# Fitting a minibinder to a putative metallo-beta-lactamase domain

The surface covered by this binder was a patch of largely hydrophobic beta strands, bordered by loops bearing polar and charged groups. It belonged to a putative metallo-beta-lactamase domain protein from Eurotiales.

Target sequence, possibly one domain of the protein: MPLETYFHIASETGLSSVTSLIIGTKEAVLFDPPFLIPDANDTVTWIKKTLMADHTLKAVFVTHHHPDHFFSANPILEAFPEASFFAAPYVLAGINREYDDKVNYWPSIFGRENIPLQPRKDPFEYTFFVLDGNPESPVHLLGPVQGDSVDHTIFWLPKERTLICGDTVYRPSPPDD

Starting minibinder, 64 residues: GKVIFAGRILELELISEEIDPDGNQVYRARLRDEDGRIVGRLTLIIRPDGTVRLIVSRDLRLRR

Backbone model:
């Protein structure tokens, strides 16, 4: 049974970022929470409309440490407390290194109420996973791949032929080796 | 299939998948917009040690 992929696009103020949701027969995972709290609240509503009541949101993953792909994860994690927030060690390093500066900078532009204060973050140490009920639909966690001047995790679903790749093509890539 | 990047969603048309002589898993795809127009190409290389190379043609300057 292939995984189904759904998308939610944030407001223009939230930089029109794309949050992705993949849904199997029992479990779902979300990729790249939005930048601003109002967009995260809309995302929670969207997930609740899209998931059947007997599905579990298992995890939230992040491709890279730019704020429009993780910053307002907490409203989602509070609404779905069973979900874990995962990022690769190199993505977490970027988040941890830059979080306080970004949390202090962005409220001056977008307002304090739209910027979260405290993300929860867990590293992952595996290179693929399968969701319960979908043993033939692996999700590969590939990286680091440099894009938009930062290292990315990209997510490859070979059965679904779907790639979730963050901003790996937003700005010029490093020269090929 | 689909590629999701830079706030955009493109159709991924897989052209080939193969294992090259060095053991790398290589995927090659065309990327199409919603009108079916080819807007780029993508090569994904997964090496045996798990490291990855992503090569994308520059027709994909669709991000802001």
């Amino acid at each position: 049974m292939p995984l189904e992929t759904y998308f939610h696009i944030a407001s223009e103020t939230g930089l029109s970022s794309v949050t992705s949701l993949i849904i199997g027969t029992k479990e779902a995972v979300l990729f790249d929470p939005p930048f601003l709290i109002p967009d995260a609240n809309d995302t929670v509503t969207w997930i609740k409309k899209t998931l059947m009541a007997d599905h579990t949101l298992k995890a939230v993953f992040v491709t890279h440490h730019h704020p429009d792909h993780f910053f307002s994860a907490n409203p989602i994690l509070e609404a779905f407390p069973e979900a874990s927030f995962f990022a690769a060690p190199y993505v977490l390093a970027g988040i941890n290194r830059e979080y306080d500066d970004k949390v202090n900078y962005w409220p001056s532009i977008f307002g304090r109420e739209n910027i979260p204060l405290q993300p929860r973050k867990d590293p992952f140490e595996y290179t693929f996973f399968v969701l319960d009920g979908n043993p033939e639909s692996p999700v590969h966690l590939l990286g680091p791949v440099q894009g938009d001047s930062v290292d990315h995790t990209i997510f490859w679903l070979p059965k679904e032929r779907t790639l979730i790749c963050g901003d790996t093509v937003y700005r010029p890539s490093p020269p090929d080796d | 299939g689909k590629v999701i990047f830079a706030g955009r969603i493109l159709e991924l048309e897989l052209i080939s998948e193969e294992i090259d002589p060095d053991g790398n898993q290589v995927y090659r795809a065309r990327l199409r917009d919603e009108d079916g127009r080819i807007v780029g190409r993508l090569t994904l290389i997964i090496r045996p040690d798990g490291t990855v190379r992503l090569i994308v043609s520059r027709d994909l300057r669709l991000r802001r």

The binder's first strand paired with the target backbone from Arg161 to Cys165, while its other strands rested against target residues including Phe7, Leu142, Val145 and Trp156. All structures and effects on binding described here came from computation, not experiment. Each variant was built on, and compared with, the best design so far, called the template.

## The hydrophobic face

The variant p.Phe5His/p.Ile9Tyr/p.Val52Leu altered three nonpolar binder residues. Phe5 had touched target Cys165 and Val169, Ile9 target Phe7, and Val52 target Leu142 and Val145. Predicted binding was reduced, and the starting design was retained. The variant could not be placed reliably on the target. Added polarity or bulk may have disturbed the fit, but no single change could be blamed.

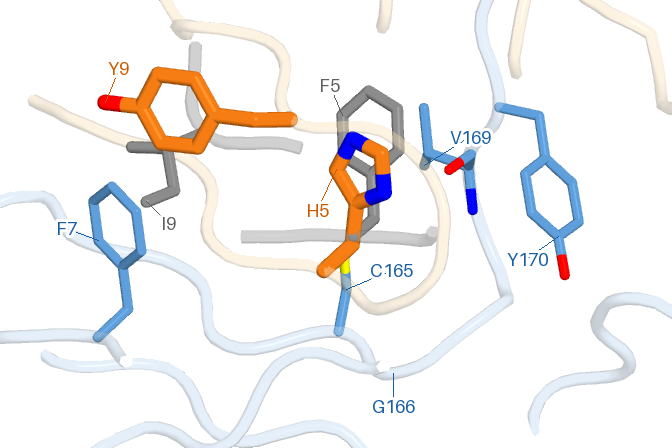
The changes p.Phe5His/p.Ile9Tyr near target Phe7, Cys165 and Val169, with old side chains in gray, new ones in orange and target residues in blue. In every panel, a dashed line is a polar contact in that particular model; the text counts only contacts that most of the models share.

In p.Arg53Ser, serine replaced a fifth-strand arginine that had no consistent partner on the target. Predicted binding was essentially unchanged, and the change was not kept. Serine found no partner either, although the binder shifted and its Ile9 reached target Val18. The side chain at position 53 apparently mattered little.

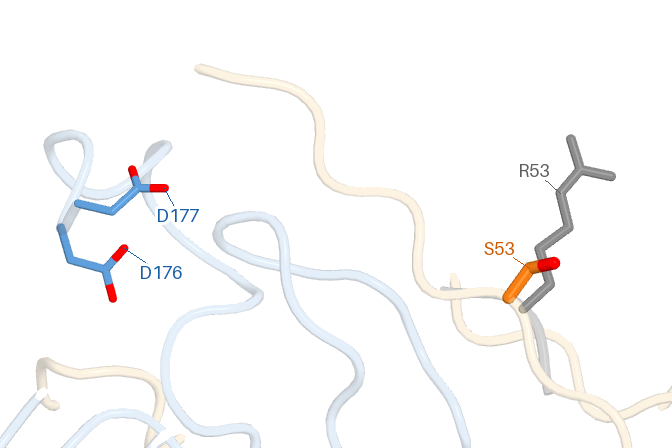
The change p.Arg53Ser, shown with target Asp176 and Asp177.

The change p.Leu44Trp enlarged a fourth-strand residue that lay against target Leu142 and Trp156. It was computed to be favorable and entered the template. Tryptophan contacted target Trp156 and Leu163, and its broad ring probably covered this nonpolar patch more fully. The binder also moved: its Phe5 left target Cys165 for Tyr170, its Leu14 drew away from target Arg161, and its Arg8 approached the similarly charged target Arg171.

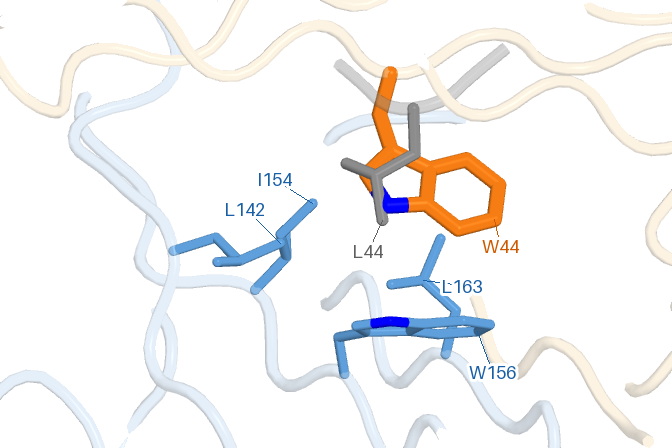
The change p.Leu44Trp among target Leu142, Ile154, Trp156 and Leu163.

## The paired strand and neighboring loops

Next came p.Ala6Ile/p.Leu10Glu/p.Asp59Phe. Binder Ala6, in the loop after the first strand, had shared a backbone hydrogen bond with target Gly166 and touched Tyr170. Binder Leu10 had lacked a lasting contact, and Asp59 had only grazed target residues 170 to 172. This was a far poorer predicted binder and was discarded. No dependable model of the complex emerged. A branched isoleucine might have crowded the closely paired backbones, though the other changes could also have been responsible.

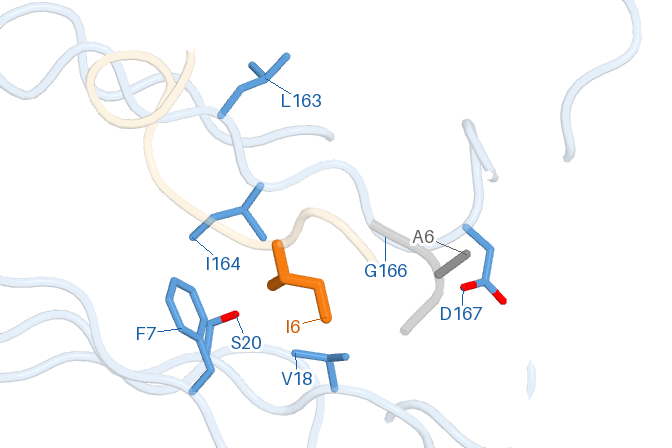
The change p.Ala6Ile, overlaid on the template's pose near target Val18, Ser20, Gly166 and Asp167.

The variant p.Phe5Ile/p.Leu14Ile/p.Gly50Arg spanned three binder strands. Phe5 had rested on target Val169, Tyr170 and Arg171, whereas Leu14 and Gly50 had merely brushed target Arg161 and Gly143, respectively. Predicted binding was stronger, and all three changes were carried forward.

In the repositioned binder, Ile5 met target Cys165, and Ile14 met target Trp156 and Arg161. Binder Arg50 lay against target Thr127, hydrogen-bonded to its backbone, and formed a backbone-to-backbone bond with target Gly143. Binder Arg8 also left target Arg171. Both new contacts and relieved repulsion may have contributed, but their effects were not separable.

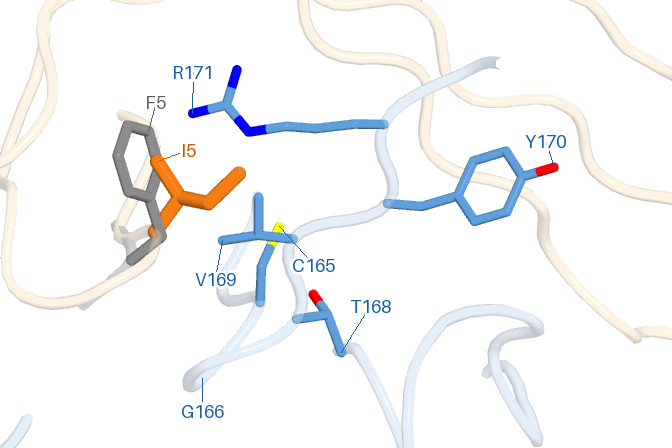
The change p.Phe5Ile beside target Cys165, Val169, Tyr170 and Arg171.

## Around target Arg161 and Thr127

With p.Leu12Tyr, an aromatic ring replaced a second-strand leucine that had only light contact with target Trp156, Arg161 and Leu163. Predicted binding was much weaker, so leucine stayed. Tyrosine pressed against target Trp156 and Arg161 and hydrogen-bonded to the latter's backbone. However, binder Ile14 lost both of those partners, and binder Lys2 lost a hydrogen bond to target Thr162. The ring seemed to gain its contacts at its neighbors' expense.

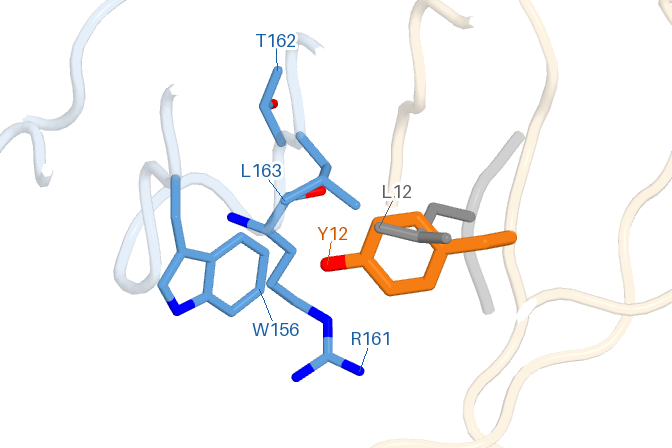
The change p.Leu12Tyr near target Trp156, Arg161, Thr162 and Leu163.

The change p.Arg50Ile removed the arginine that engaged target Thr127 and Gly143. It was computed to be unfavorable and was dropped. The binder shifted, isoleucine scarcely reached target Thr127, and the hydrogen bonds at this position disappeared. A short, branched hydrocarbon was probably ill suited to these polar loop groups.

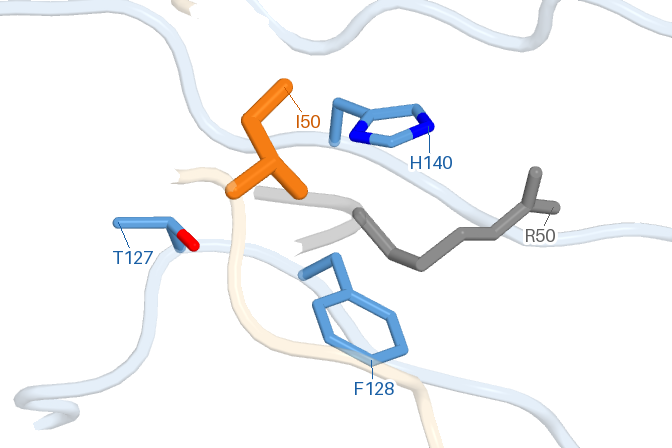
The change p.Arg50Ile near target Thr127, Phe128 and His140, with the old binder overlaid on the new pose.

At the start of the first strand, p.Lys2Asn replaced a lysine that leaned on target Phe7 and made backbone hydrogen bonds with target Arg161, Thr162 and Leu163. The change was expected to hurt binding, and the template stood. Asparagine made only glancing contact with target Glu160 and Arg161, and the binder moved, gaining contacts at target Pro172 and Ser173. Lysine's long hydrocarbon stem may have held the strand end in place for pairing.

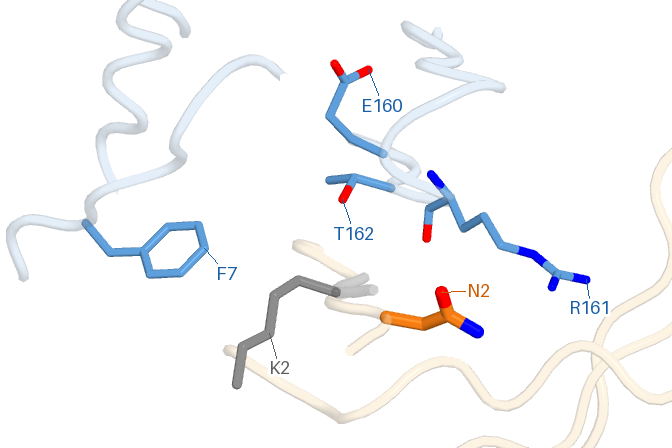
The change p.Lys2Asn with target Phe7, Glu160, Arg161 and Thr162.

The combination p.Leu12His/p.Arg50Gln/p.Ser57Asn altered the leucine near target Arg161, the arginine at target Thr127 and Gly143, and a loop serine that skimmed target Arg171. Predicted binding was greatly reduced, and none of the changes was kept. Binder Gln50 still engaged target Thr127 and Gly143, while Asn57 hardly reached target Ser173. Binder His12 bonded to the backbone of target Arg161, as tyrosine had, and binder Lys2 and Ile14 again lost contacts, now joined by Val3. The resemblance suggested, without proving, that position 12 was the cause.

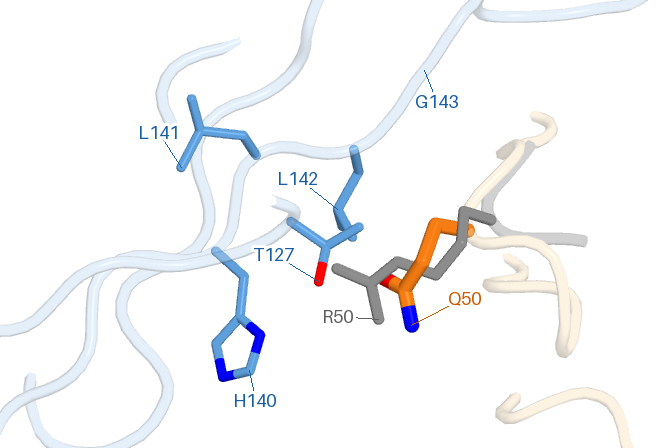
The change p.Arg50Gln beside target Thr127, His140, Leu142 and Gly143.

## The polar rim

In p.Arg47Tyr, tyrosine replaced a fourth-strand arginine that hydrogen-bonded to target Gln146. Predicted binding was improved, and the variant became the template. The ring lay against target Gln146, which now hydrogen-bonded to binder Thr51, and binder Leu54 gained contact with target Ile154. Tyrosine plausibly gave the glutamine a flat surface to rest on while threonine satisfied its amide.

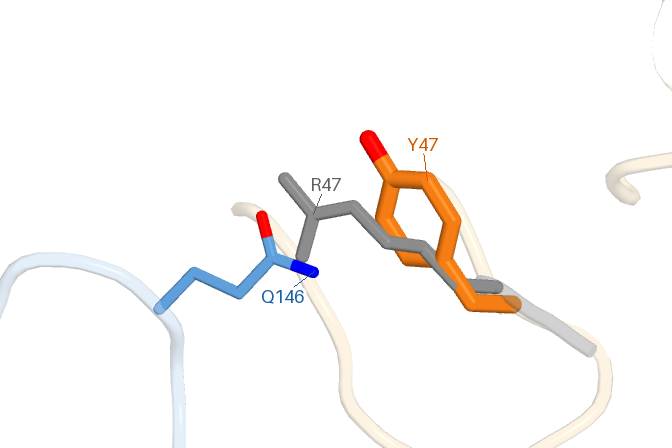
The change p.Arg47Tyr next to target Gln146.

The change p.Arg8Asp reversed the charge of a second-strand residue with no persistent target contact in the template. The result was a better predicted binder, and aspartate was adopted. It formed a salt bridge with target Arg171, so charge attraction was the likely explanation. Nearby, binder Ile5 exchanged target Cys165 for Tyr170 and Arg171, and binder Ala6 reached target Asp167.

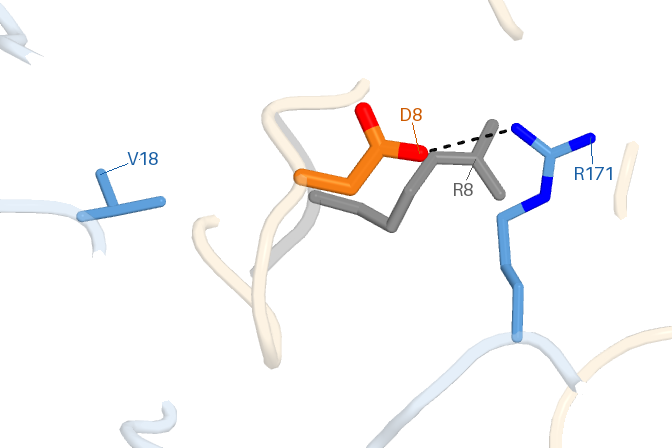
The change p.Arg8Asp with target Val18 and Arg171.

## Target Trp156 and the surrounding loops

The variant p.Tyr27His put a smaller ring on the third strand, where tyrosine had contacted target Trp156. Predicted binding stayed about the same, and tyrosine remained. Histidine preserved the contact, although binder Ile14 lost its own with that tryptophan. Either ring appeared adequate here.

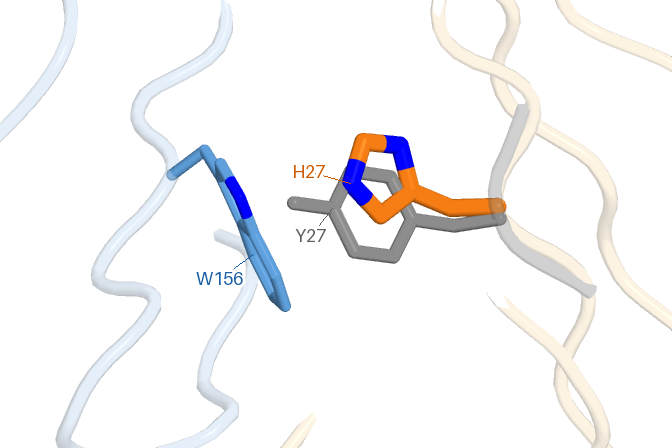
The change p.Tyr27His beside target Trp156.

At the binder's C terminus, p.Arg64Ala shortened a residue that had only fleeting contact with target Gly147, Asp148 and Ser149. The change was computed to be roughly neutral and was not adopted. Alanine hydrogen-bonded through its backbone to target Ser149, and binder Leu60 met target Arg171. The contacts did not explain why no benefit followed.

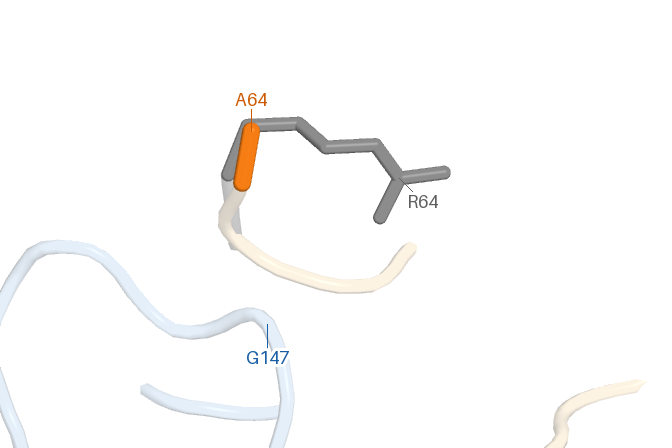
The change p.Arg64Ala near target Gly147.

The conservative change p.Arg50Lys replaced an arginine that by now touched target Thr127 and hydrogen-bonded to target His140 and the Gly143 backbone. Predicted binding was virtually unchanged, so arginine stayed. Lysine kept the contacts with target Thr127 and Gly143 but not the bond to His140. That bond therefore seemed dispensable when another long, positive side chain filled the position.

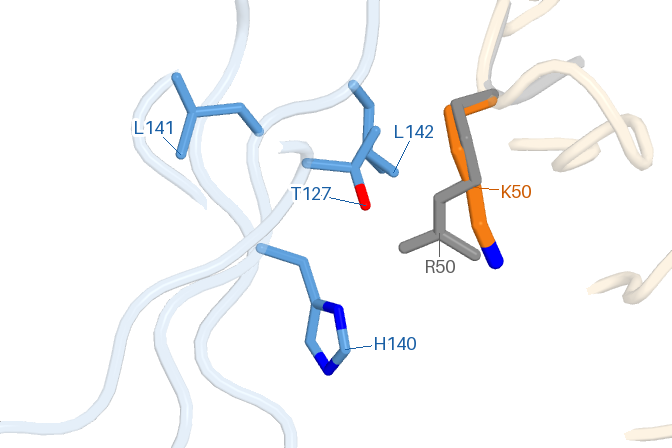
The change p.Arg50Lys among target Thr127, His140, Leu141 and Leu142.

In p.Ile5Met, a flexible chain replaced the first-strand isoleucine lying on target Val169, Tyr170 and Arg171. It was expected neither to help nor to hurt appreciably, and the template was retained. Methionine still covered target Val169 and Tyr170, although binder Val3 lost target Leu163 and binder Ile9 lost target Ile9. The site apparently tolerated more than one nonpolar shape.

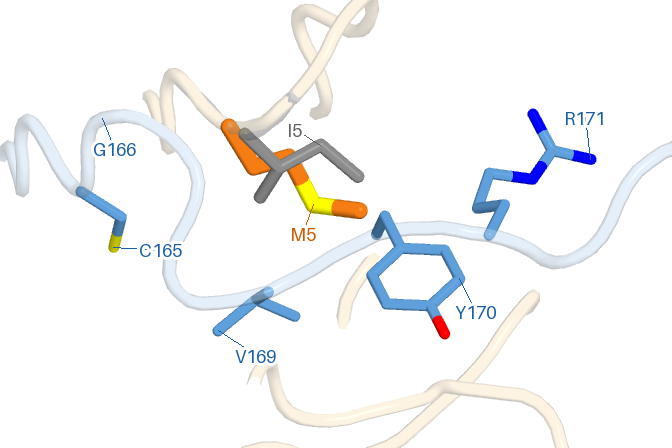
The change p.Ile5Met near target Val169, Tyr170 and Arg171.

## The whole interface

The best design overall was p.Phe5Ile/p.Arg8Asp/p.Leu14Ile/p.Leu44Trp/p.Arg47Tyr/p.Gly50Arg. Its interface was modelled with confidence, and its predicted binding was far stronger than that of the starting design.

Final sequence: GKVIIAGDILELEIISEEIDPDGNQVYRARLRDEDGRIVGRLTWIIYPDRTVRLIVSRDLRLRR

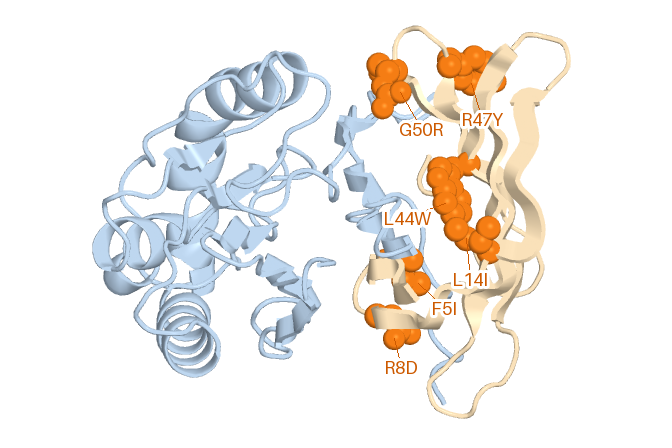
The final complex, with the target in pale blue, the binder in pale orange and side chains that differ from the start as orange spheres.

The predictions favored a binder whose residues 2 to 6 paired with the target backbone from Arg161 to Gly166, with a long side chain such as lysine at position 2 and isoleucine or methionine at 5. Alongside this pairing, binder Ile4 and Ile9 covered target Phe7 and Val18, and binder Ile46 and Val52 covered target Leu142. Target Trp156 was best served by a large aromatic at binder position 44, accompanied by Ile14 and a ring at 27.

At the rim, the models preferred an acid at binder position 8 facing target Arg171, tyrosine at 47 against target Gln146, and arginine or lysine at 50 beside target Thr127. They argued against asparagine at 2, isoleucine at 50, and tyrosine, possibly also histidine, at 12, where new contacts came at the cost of existing ones.